Substitutions in a minibinder against a NO VEIN C-terminal domain protein

The target was a Protein NO VEIN C-terminal domain-containing protein from the Parcubacteria group, possibly a single domain of it. The site spanned several strands, nearby helical residues and a loop rich in lysine and arginine.

Target sequence: MSIEKEAIKYVIKYLRKKGFDVGDVSRKRGYNGYDLLAQKKRKKPVRIEVKGCTRPWGIPDPYITEFDNQKSLVADFMYVVYFLGNSRPALYIIPRKAFKPEFIKPKCGYRISSRFKNEQNLKKYKQIP

The starting minibinder, 63 residues long: GFEELKKIIRPIVAELVKKDGELGSKILFRAMVYLAQQNTPLSRMLLKILEELAAEFLPPSDQ

Predicted structure:
Amino acid sequence: MSIEKEAIKYVIKYLRKKGFDVGDVSRKRGYNGYDLLAQKKRKKPVRIEVKGCTRPWGIPDPYITEFDNQKSLVADFMYVVYFLGNSRPALYIIPRKAFKPEFIKPKCGYRISSRFKNEQNLKKYKQIP
Amino acid sequence: GFEELKKIIRPIVAELVKKDGELGSKILFRAMVYLAQQNTPLSRMLLKILEELAAEFLPPSDQ
């Protein structure tokens, strides 16, 4: 199982434990710009992009469809799962507003700046452990 | 177009959510999941319409 699919599986379990209904739409990722739709009770469904990484503070480069032409995240949240070997996976939940345009760098597509991908910035979004 | 179709769908979604709020919102959610799994121009337009109507009728989530 790929690290991306393993991360999606982990996030689905997490969301269900939190009382969300979850729909996996990752097979259509290139069109939607997100992997999951989730809804808690009578609240507005949220769009969730999931990233898995084996290196601390890394975030895999997004596909072009995951950010819009204003460098804003298409999903409402990015869930990043870190698989660091000797411990349970760490989960970070990053809201769209945290992805300021100056952090989104051109490539063939987009890259997230090292000014964002560091402990000082990311620690505030940690949910597990 | 988009706006005309949204006008047609809006009262249906409003009634669905109003009539049985929890079940109605779940039906709306499952329709959005279904449309997000399709790969057609119509499904993308319908999904965007439902996203906008959900934002109109349902309170925001914090996760």

Nothing here was measured; all structures and outcomes are computed predictions.

In the starting model, the binder's second helix lay across target residues Asp21 to Val25 and Leu37 to Gln39. Its third helix reached target Tyr31, Tyr34 and Arg47, and its tail ran beside the target's basic loop, Lys40 to Lys44. Each round made substitutions in the template, meaning the best binder so far.

Round 1 made Asn39→Gly/Ser61→Glu. Binder Asn39, in the loop after the second helix, had rested against target Tyr31 and hydrogen-bonded to it, while Ser61 in the tail had only grazed target Phe20, Lys43, Lys44 and Val46. The pair was predicted to strengthen binding and was carried forward. Gly39 gave up the hydrogen bond, and Glu61 settled against target Phe20 and Val46. Glycine may have eased the turn, or the longer glutamate may have seated the tail, but neither was tested alone.

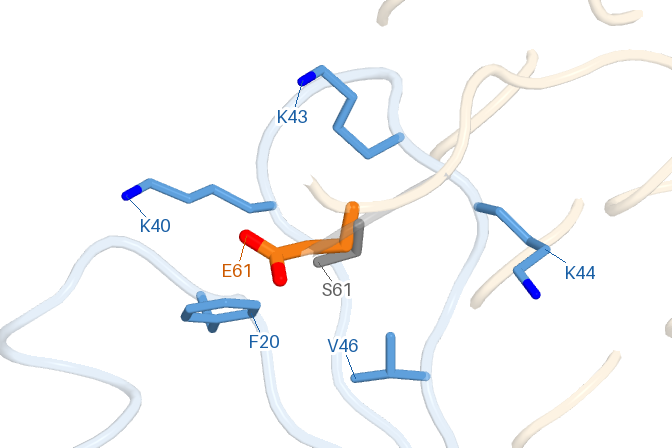
Ser61→Glu near target Phe20, Lys43 and Val46, with the old side chain in gray, the new one in orange and target residues in blue. Each close-up shows one of several predicted models, with close polar atoms joined by dashes; a bond that most other predictions lack is treated as absent in the text.

Round 2 tried Glu22→Asp in the second helix, where the glutamate had leaned on target Arg42. The change was predicted to be neutral, and the template stood. The aspartate formed a salt bridge with target Lys41, so the shorter acid probably just exchanged one basic partner for another.

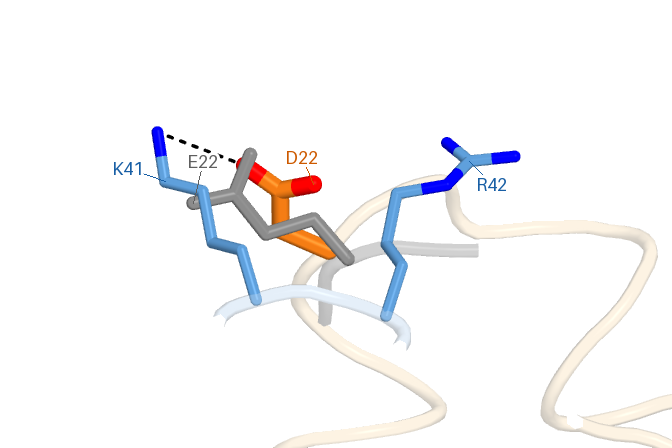
Glu22→Asp beside target Lys41 and Arg42.

Round 3 introduced Gly21→Pro early in the second helix, where glycine had scarcely reached target Arg42. This was expected to help, and it joined the template. Both the proline and binder Ser25 now lay against target Arg42, and binder Gln63 met target Phe77. Proline is often tolerated at the start of a helix, and here it plausibly stiffened the backbone while adding contact surface.

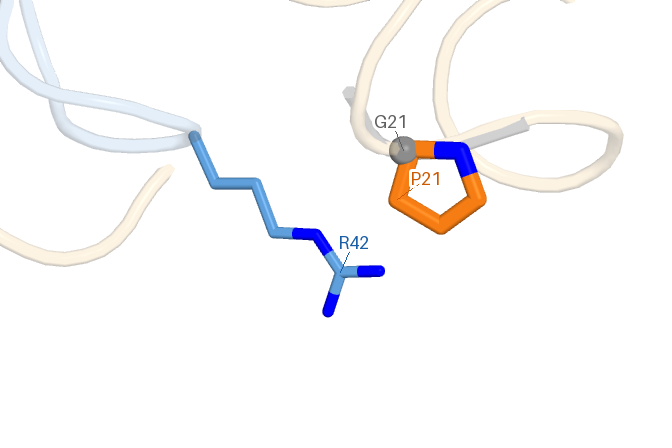
Gly21→Pro beside target Arg42.

Round 4 tested Ala55→Asp in the third helix, replacing a residue in faint contact with target Lys44. Predicted binding hardly moved, so alanine stayed. The aspartate did form a salt bridge with that lysine, but an exposed ion pair may earn little more than the cost of displacing water from its charges.

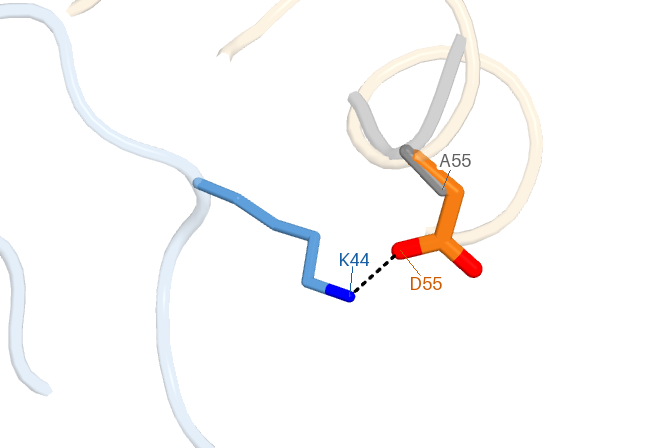
Ala55→Asp beside target Lys44.

Round 5 made Ala54→Tyr next door, where alanine had brushed target Lys44 and Pro45. The substitution was predicted to destabilize the complex severely and was dropped. Tyrosine lay along target Arg42 to Pro45 and hydrogen-bonded to target Gln39 and the loop backbone. However, binder Ser25 lost its backbone hydrogen bond to target Gln39, and binder Glu22 and Met32 lost their packing against target Lys41 and Pro45, respectively. The large ring seems to have made its own contacts by crowding out those of the second helix.

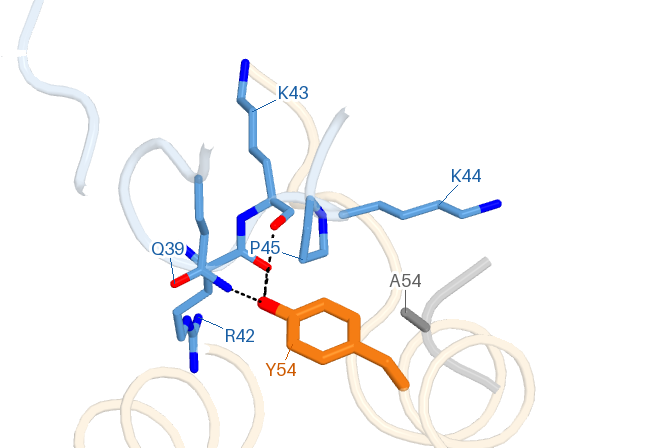
Ala54→Tyr with target Gln39 and Arg42 through Pro45.

Round 6 tried Glu61→Gln, where the glutamate had lain against target Phe20, Lys40 and Val46. No real change in binding was predicted, and glutamate remained. Glutamine kept target Phe20 and Val46 and traded Lys40 for Lys43, while binder Gln63 left target Phe77. A negative charge therefore appeared unnecessary here.

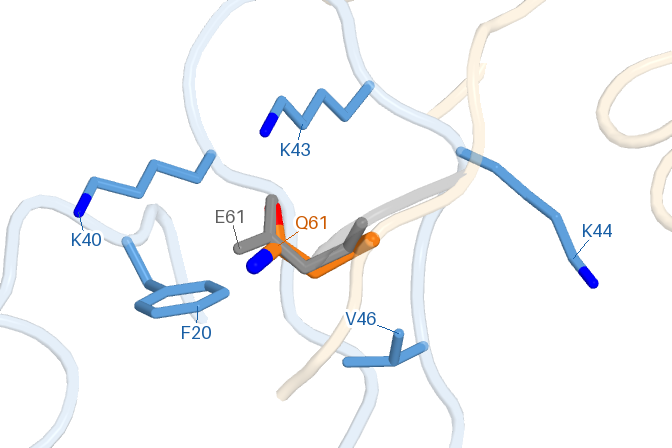
Glu61→Gln near target Phe20, Lys40, Lys43 and Val46.

Round 7 combined Ala36→Gln/Leu58→Val. Binder Ala36, in the second helix, had sat against target Val25 with its backbone hydrogen-bonded to target Asn32, and Leu58 in the tail had covered target Lys43 and Lys44. The pair was expected to hurt badly and was rejected. The binder could not be placed reliably, so there were no new contacts to interpret. Glutamine may have been too large, valine too short, or both.

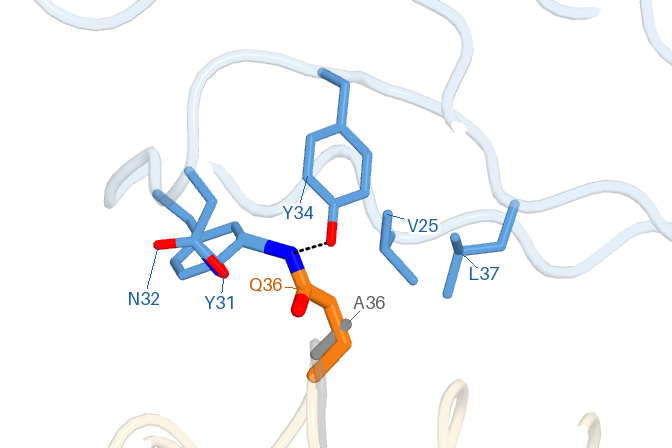
Ala36→Gln with target Val25, Tyr31, Asn32, Tyr34 and Leu37.

Round 8 made Ala54→Thr/Leu58→Gly, changing the alanine that skimmed target Lys44 and Pro45 and the leucine that rested on target Lys43 and Lys44. Together they were predicted to weaken binding, and the template held. Threonine only grazed target Pro45, and glycine made no lasting contact. Binder Ala55 and Pro59 gained contacts on the basic loop, but binder Glu51 lost its hydrogen bond to target Tyr34. Losing leucine's cover over the lysines' hydrocarbon stems was one plausible cause, and threonine's poor fit to a helix was another.

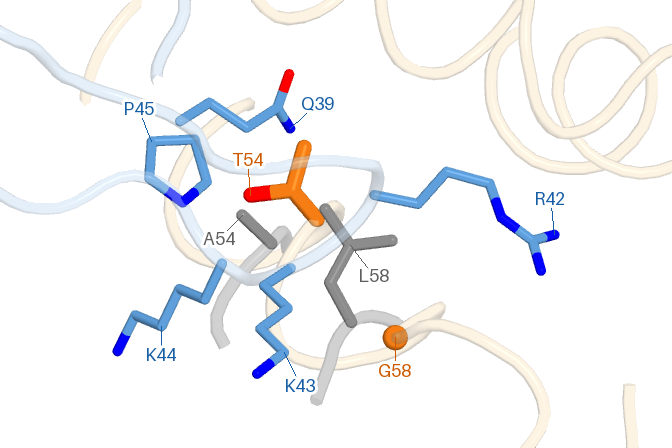
Leu58→Gly and Ala54→Thr with target Gln39 and Arg42 through Pro45.

Round 9 paired Ala36→Val/Leu47→Glu. The alanine had contacted target Val25 and Asn32, while Leu47, in the third helix, had lightly met target Asn32 and Tyr34. This variant was predicted to be strongly deleterious and was set aside. Valine still touched target Val25, but the backbone hydrogen bond to target Asn32 disappeared, as did the bond from binder Glu51 to target Tyr34. Glu47 gained no real partner. The branched valine may have pushed the helix away, or the new charge may have been poorly accommodated.

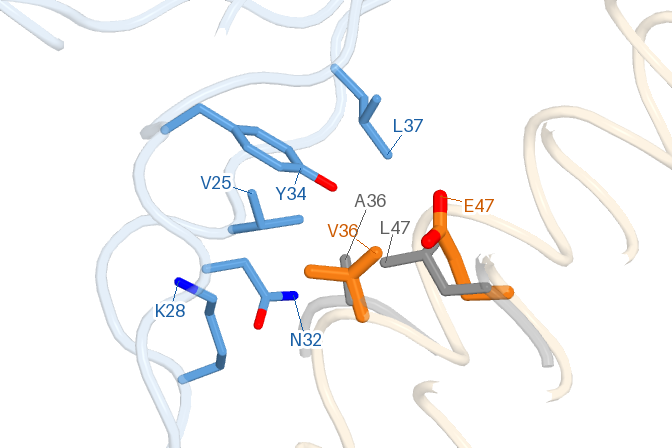
Ala36→Val and Leu47→Glu near target Val25, Asn32 and Tyr34.

Round 10 tested Phe29→Val in the middle of the second helix, where the ring had spread over target Asp21, Val22, Leu37, Ala38, Gln39 and Pro45. It was predicted to diminish binding sharply, so phenylalanine stayed. Valine reached only target Gln39 and Pro45. It probably left much of this patch unfilled, a loss that a new hydrogen bond from binder Ser25 to target Gln39 did not offset.

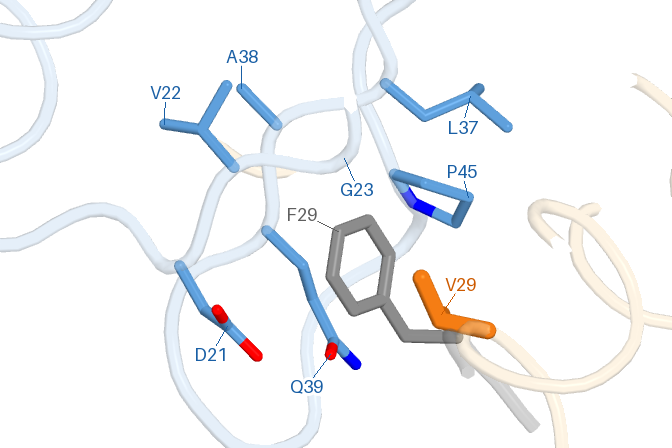
Phe29→Val among target Asp21, Val22, Leu37, Ala38, Gln39 and Pro45.

Round 11 combined Ala36→Gly/Ala55→Asp, replacing the alanine against target Val25 and the one near target Lys44. The predicted effect was neutral, and neither was adopted. Glycine lost contact with target Val25 but kept the backbone bond to target Asn32, binder Met32 gained target Leu37, and Asp55 again paired with target Lys44. Since Ala55→Asp alone had been neutral, the methyl group at position 36 looked dispensable.

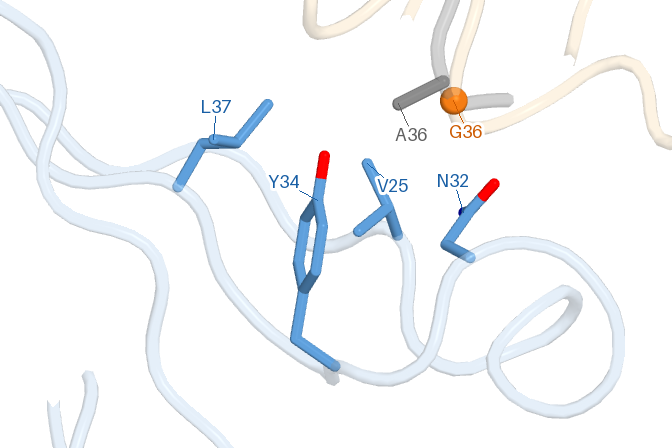
Ala36→Gly with target Val25, Asn32, Tyr34 and Leu37.

Round 12 made Arg30→Asn in the second helix, where arginine had formed a salt bridge with target Asp21. It was expected neither to help nor to hurt, and arginine remained. Asparagine found no steady partner, suggesting that the salt bridge had been worth little.

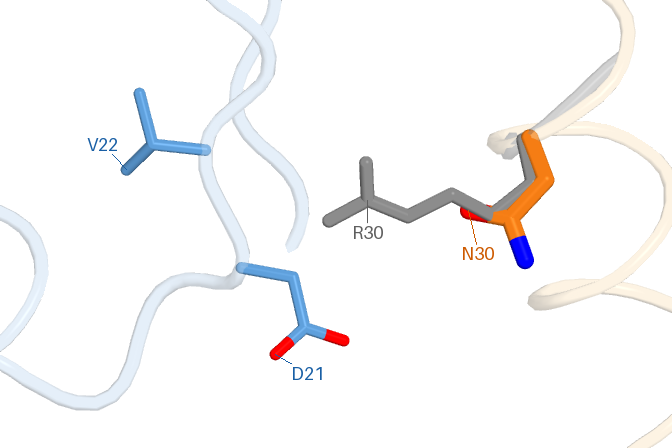
Arg30→Asn beside target Asp21 and Val22.

Round 13 tried Ala54→Asp/Gln63→Val. The alanine had been at the fringe of target Lys44 and Pro45, and the terminal glutamine had rested on target Phe77. The pair was predicted to destabilize the complex and was not kept. Aspartate pressed on target Pro45 without forming a salt bridge, and valine made no stable contact. An unpaired charge, a loosened tail or both could have been responsible.

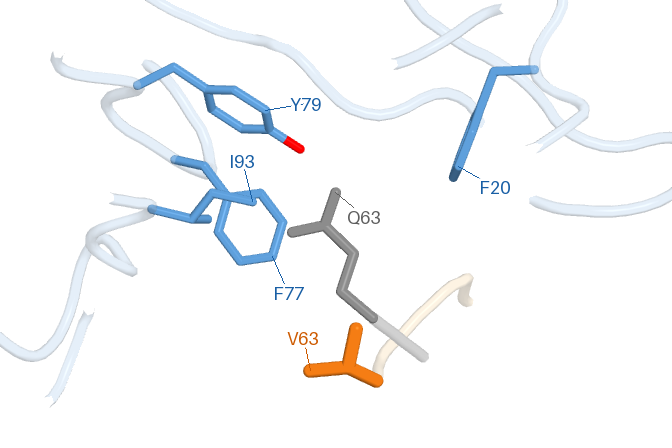
Gln63→Val near target Phe20, Phe77, Tyr79 and Ile93.

Round 14 made Ser25→Arg/Gln37→Ala in the second helix. Serine had touched target Arg42 and bonded through its backbone to target Gln39, while glutamine had bonded to the backbone of target Asp24 and lain on target Val25. These substitutions were predicted to weaken binding greatly and were discarded. Arginine hydrogen-bonded to target Gln39 and the Lys41 backbone, but alanine retained almost no contact, and binder Glu51 lost its bond to target Tyr34. The cost may have come from a bulky positive charge beside the basic loop, from the missing glutamine anchor, or from both.

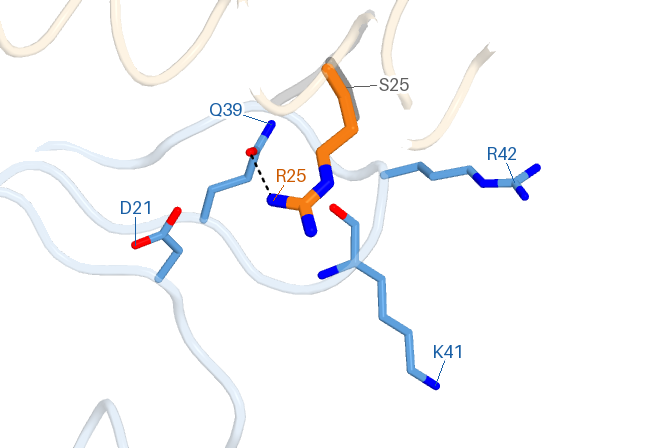
Ser25→Arg with target Asp21, Gln39, Lys41 and Arg42.

Round 15 combined Glu22→Asp/Ala36→Gly. In this template the glutamate had formed a salt bridge with target Lys41, and the alanine had contacted target Val25 and Asn32. The combination was predicted to boost binding and became the template. Asp22 paired with both target Lys41 and Arg42, and Gly36 kept its backbone bond to target Asn32. Binder Met32 also settled onto target Leu37, and binder Glu51 onto target Tyr34. Each substitution had appeared in a neutral variant, so the gain seemed to depend on context. Shorter side chains at both ends may have let the helix sit closer, or binder Pro21, absent in round 2, may have positioned the aspartate.

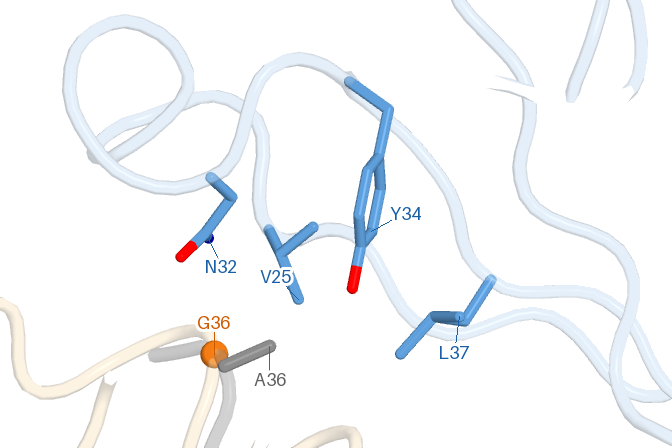
Ala36→Gly near target Val25, Asn32, Tyr34 and Leu37.

Round 16 tested Arg30→Lys/Glu61→Ser. Arginine had paired with target Asp21, and glutamate had lain against target Phe20, Lys40, Lys43 and Val46. The pair was predicted to be neutral, leaving the template unchanged. Lysine held no lasting contact, and serine only skimmed the surface. This agreed with round 12 and hinted that the gain in round 1 need not have come from Glu61.

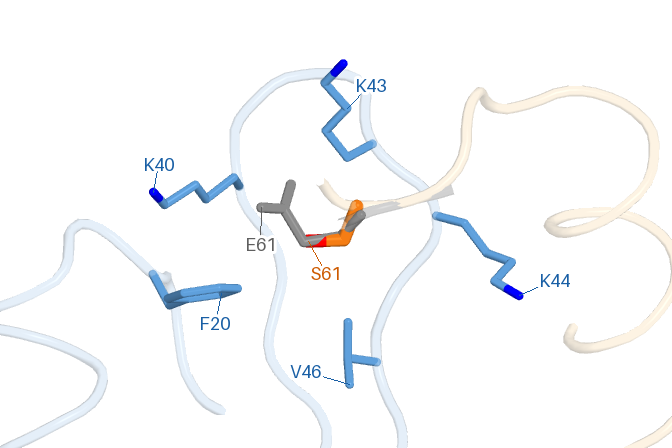
Glu61→Ser near target Phe20, Lys40, Lys43 and Val46.

The best design overall came from round 15 and carried Gly21→Pro/Glu22→Asp/Ala36→Gly/Asn39→Gly/Ser61→Glu. Together these substitutions were predicted to strengthen binding greatly over the start, with a confidently modelled interface.

Its sequence: GFEELKKIIRPIVAELVKKDPDLGSKILFRAMVYLGQQGTPLSRMLLKILEELAAEFLPPEDQ

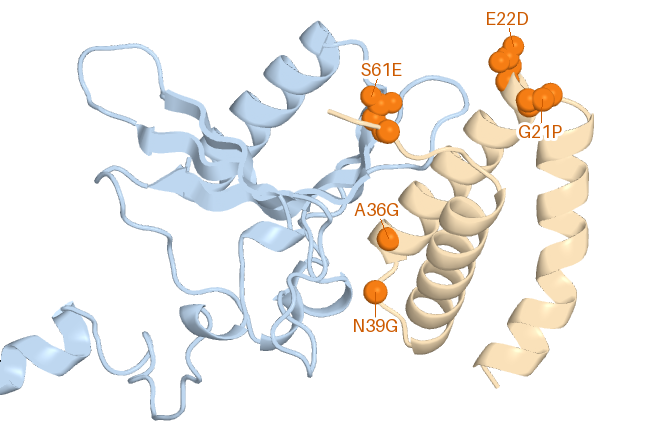
The whole final complex, with the target in pale blue, the binder in pale orange and side chains that differ from the start as orange spheres.

Against this target, the predictions favored a helix lying close across the strands, with a large aromatic side chain at binder position 29 and hydrophobic Met32 and Val33 beside it. Facing the basic loop, they favored proline at 21 and, in combination with glycine at 36, aspartate at 22. The best design also kept binder Ser25, Gln37 and Glu51 for hydrogen bonds, and Leu58 and Gln63 along the tail, although none of these was tested alone. Binder positions 30, 55 and 61 tolerated the alternatives tried, and adding or removing a peripheral salt bridge mattered little.

The predictions argued most directly against shrinking binder Phe29 or placing a bulky ring at 54. With less certainty, because the substitutions came in pairs, they disfavored threonine or aspartate at 54, residues larger than alanine at 36, arginine at 25, glutamate at 47 and shorter side chains at 37, 58 or 63. New contacts did not compensate when they came at the expense of those holding the second helix in place.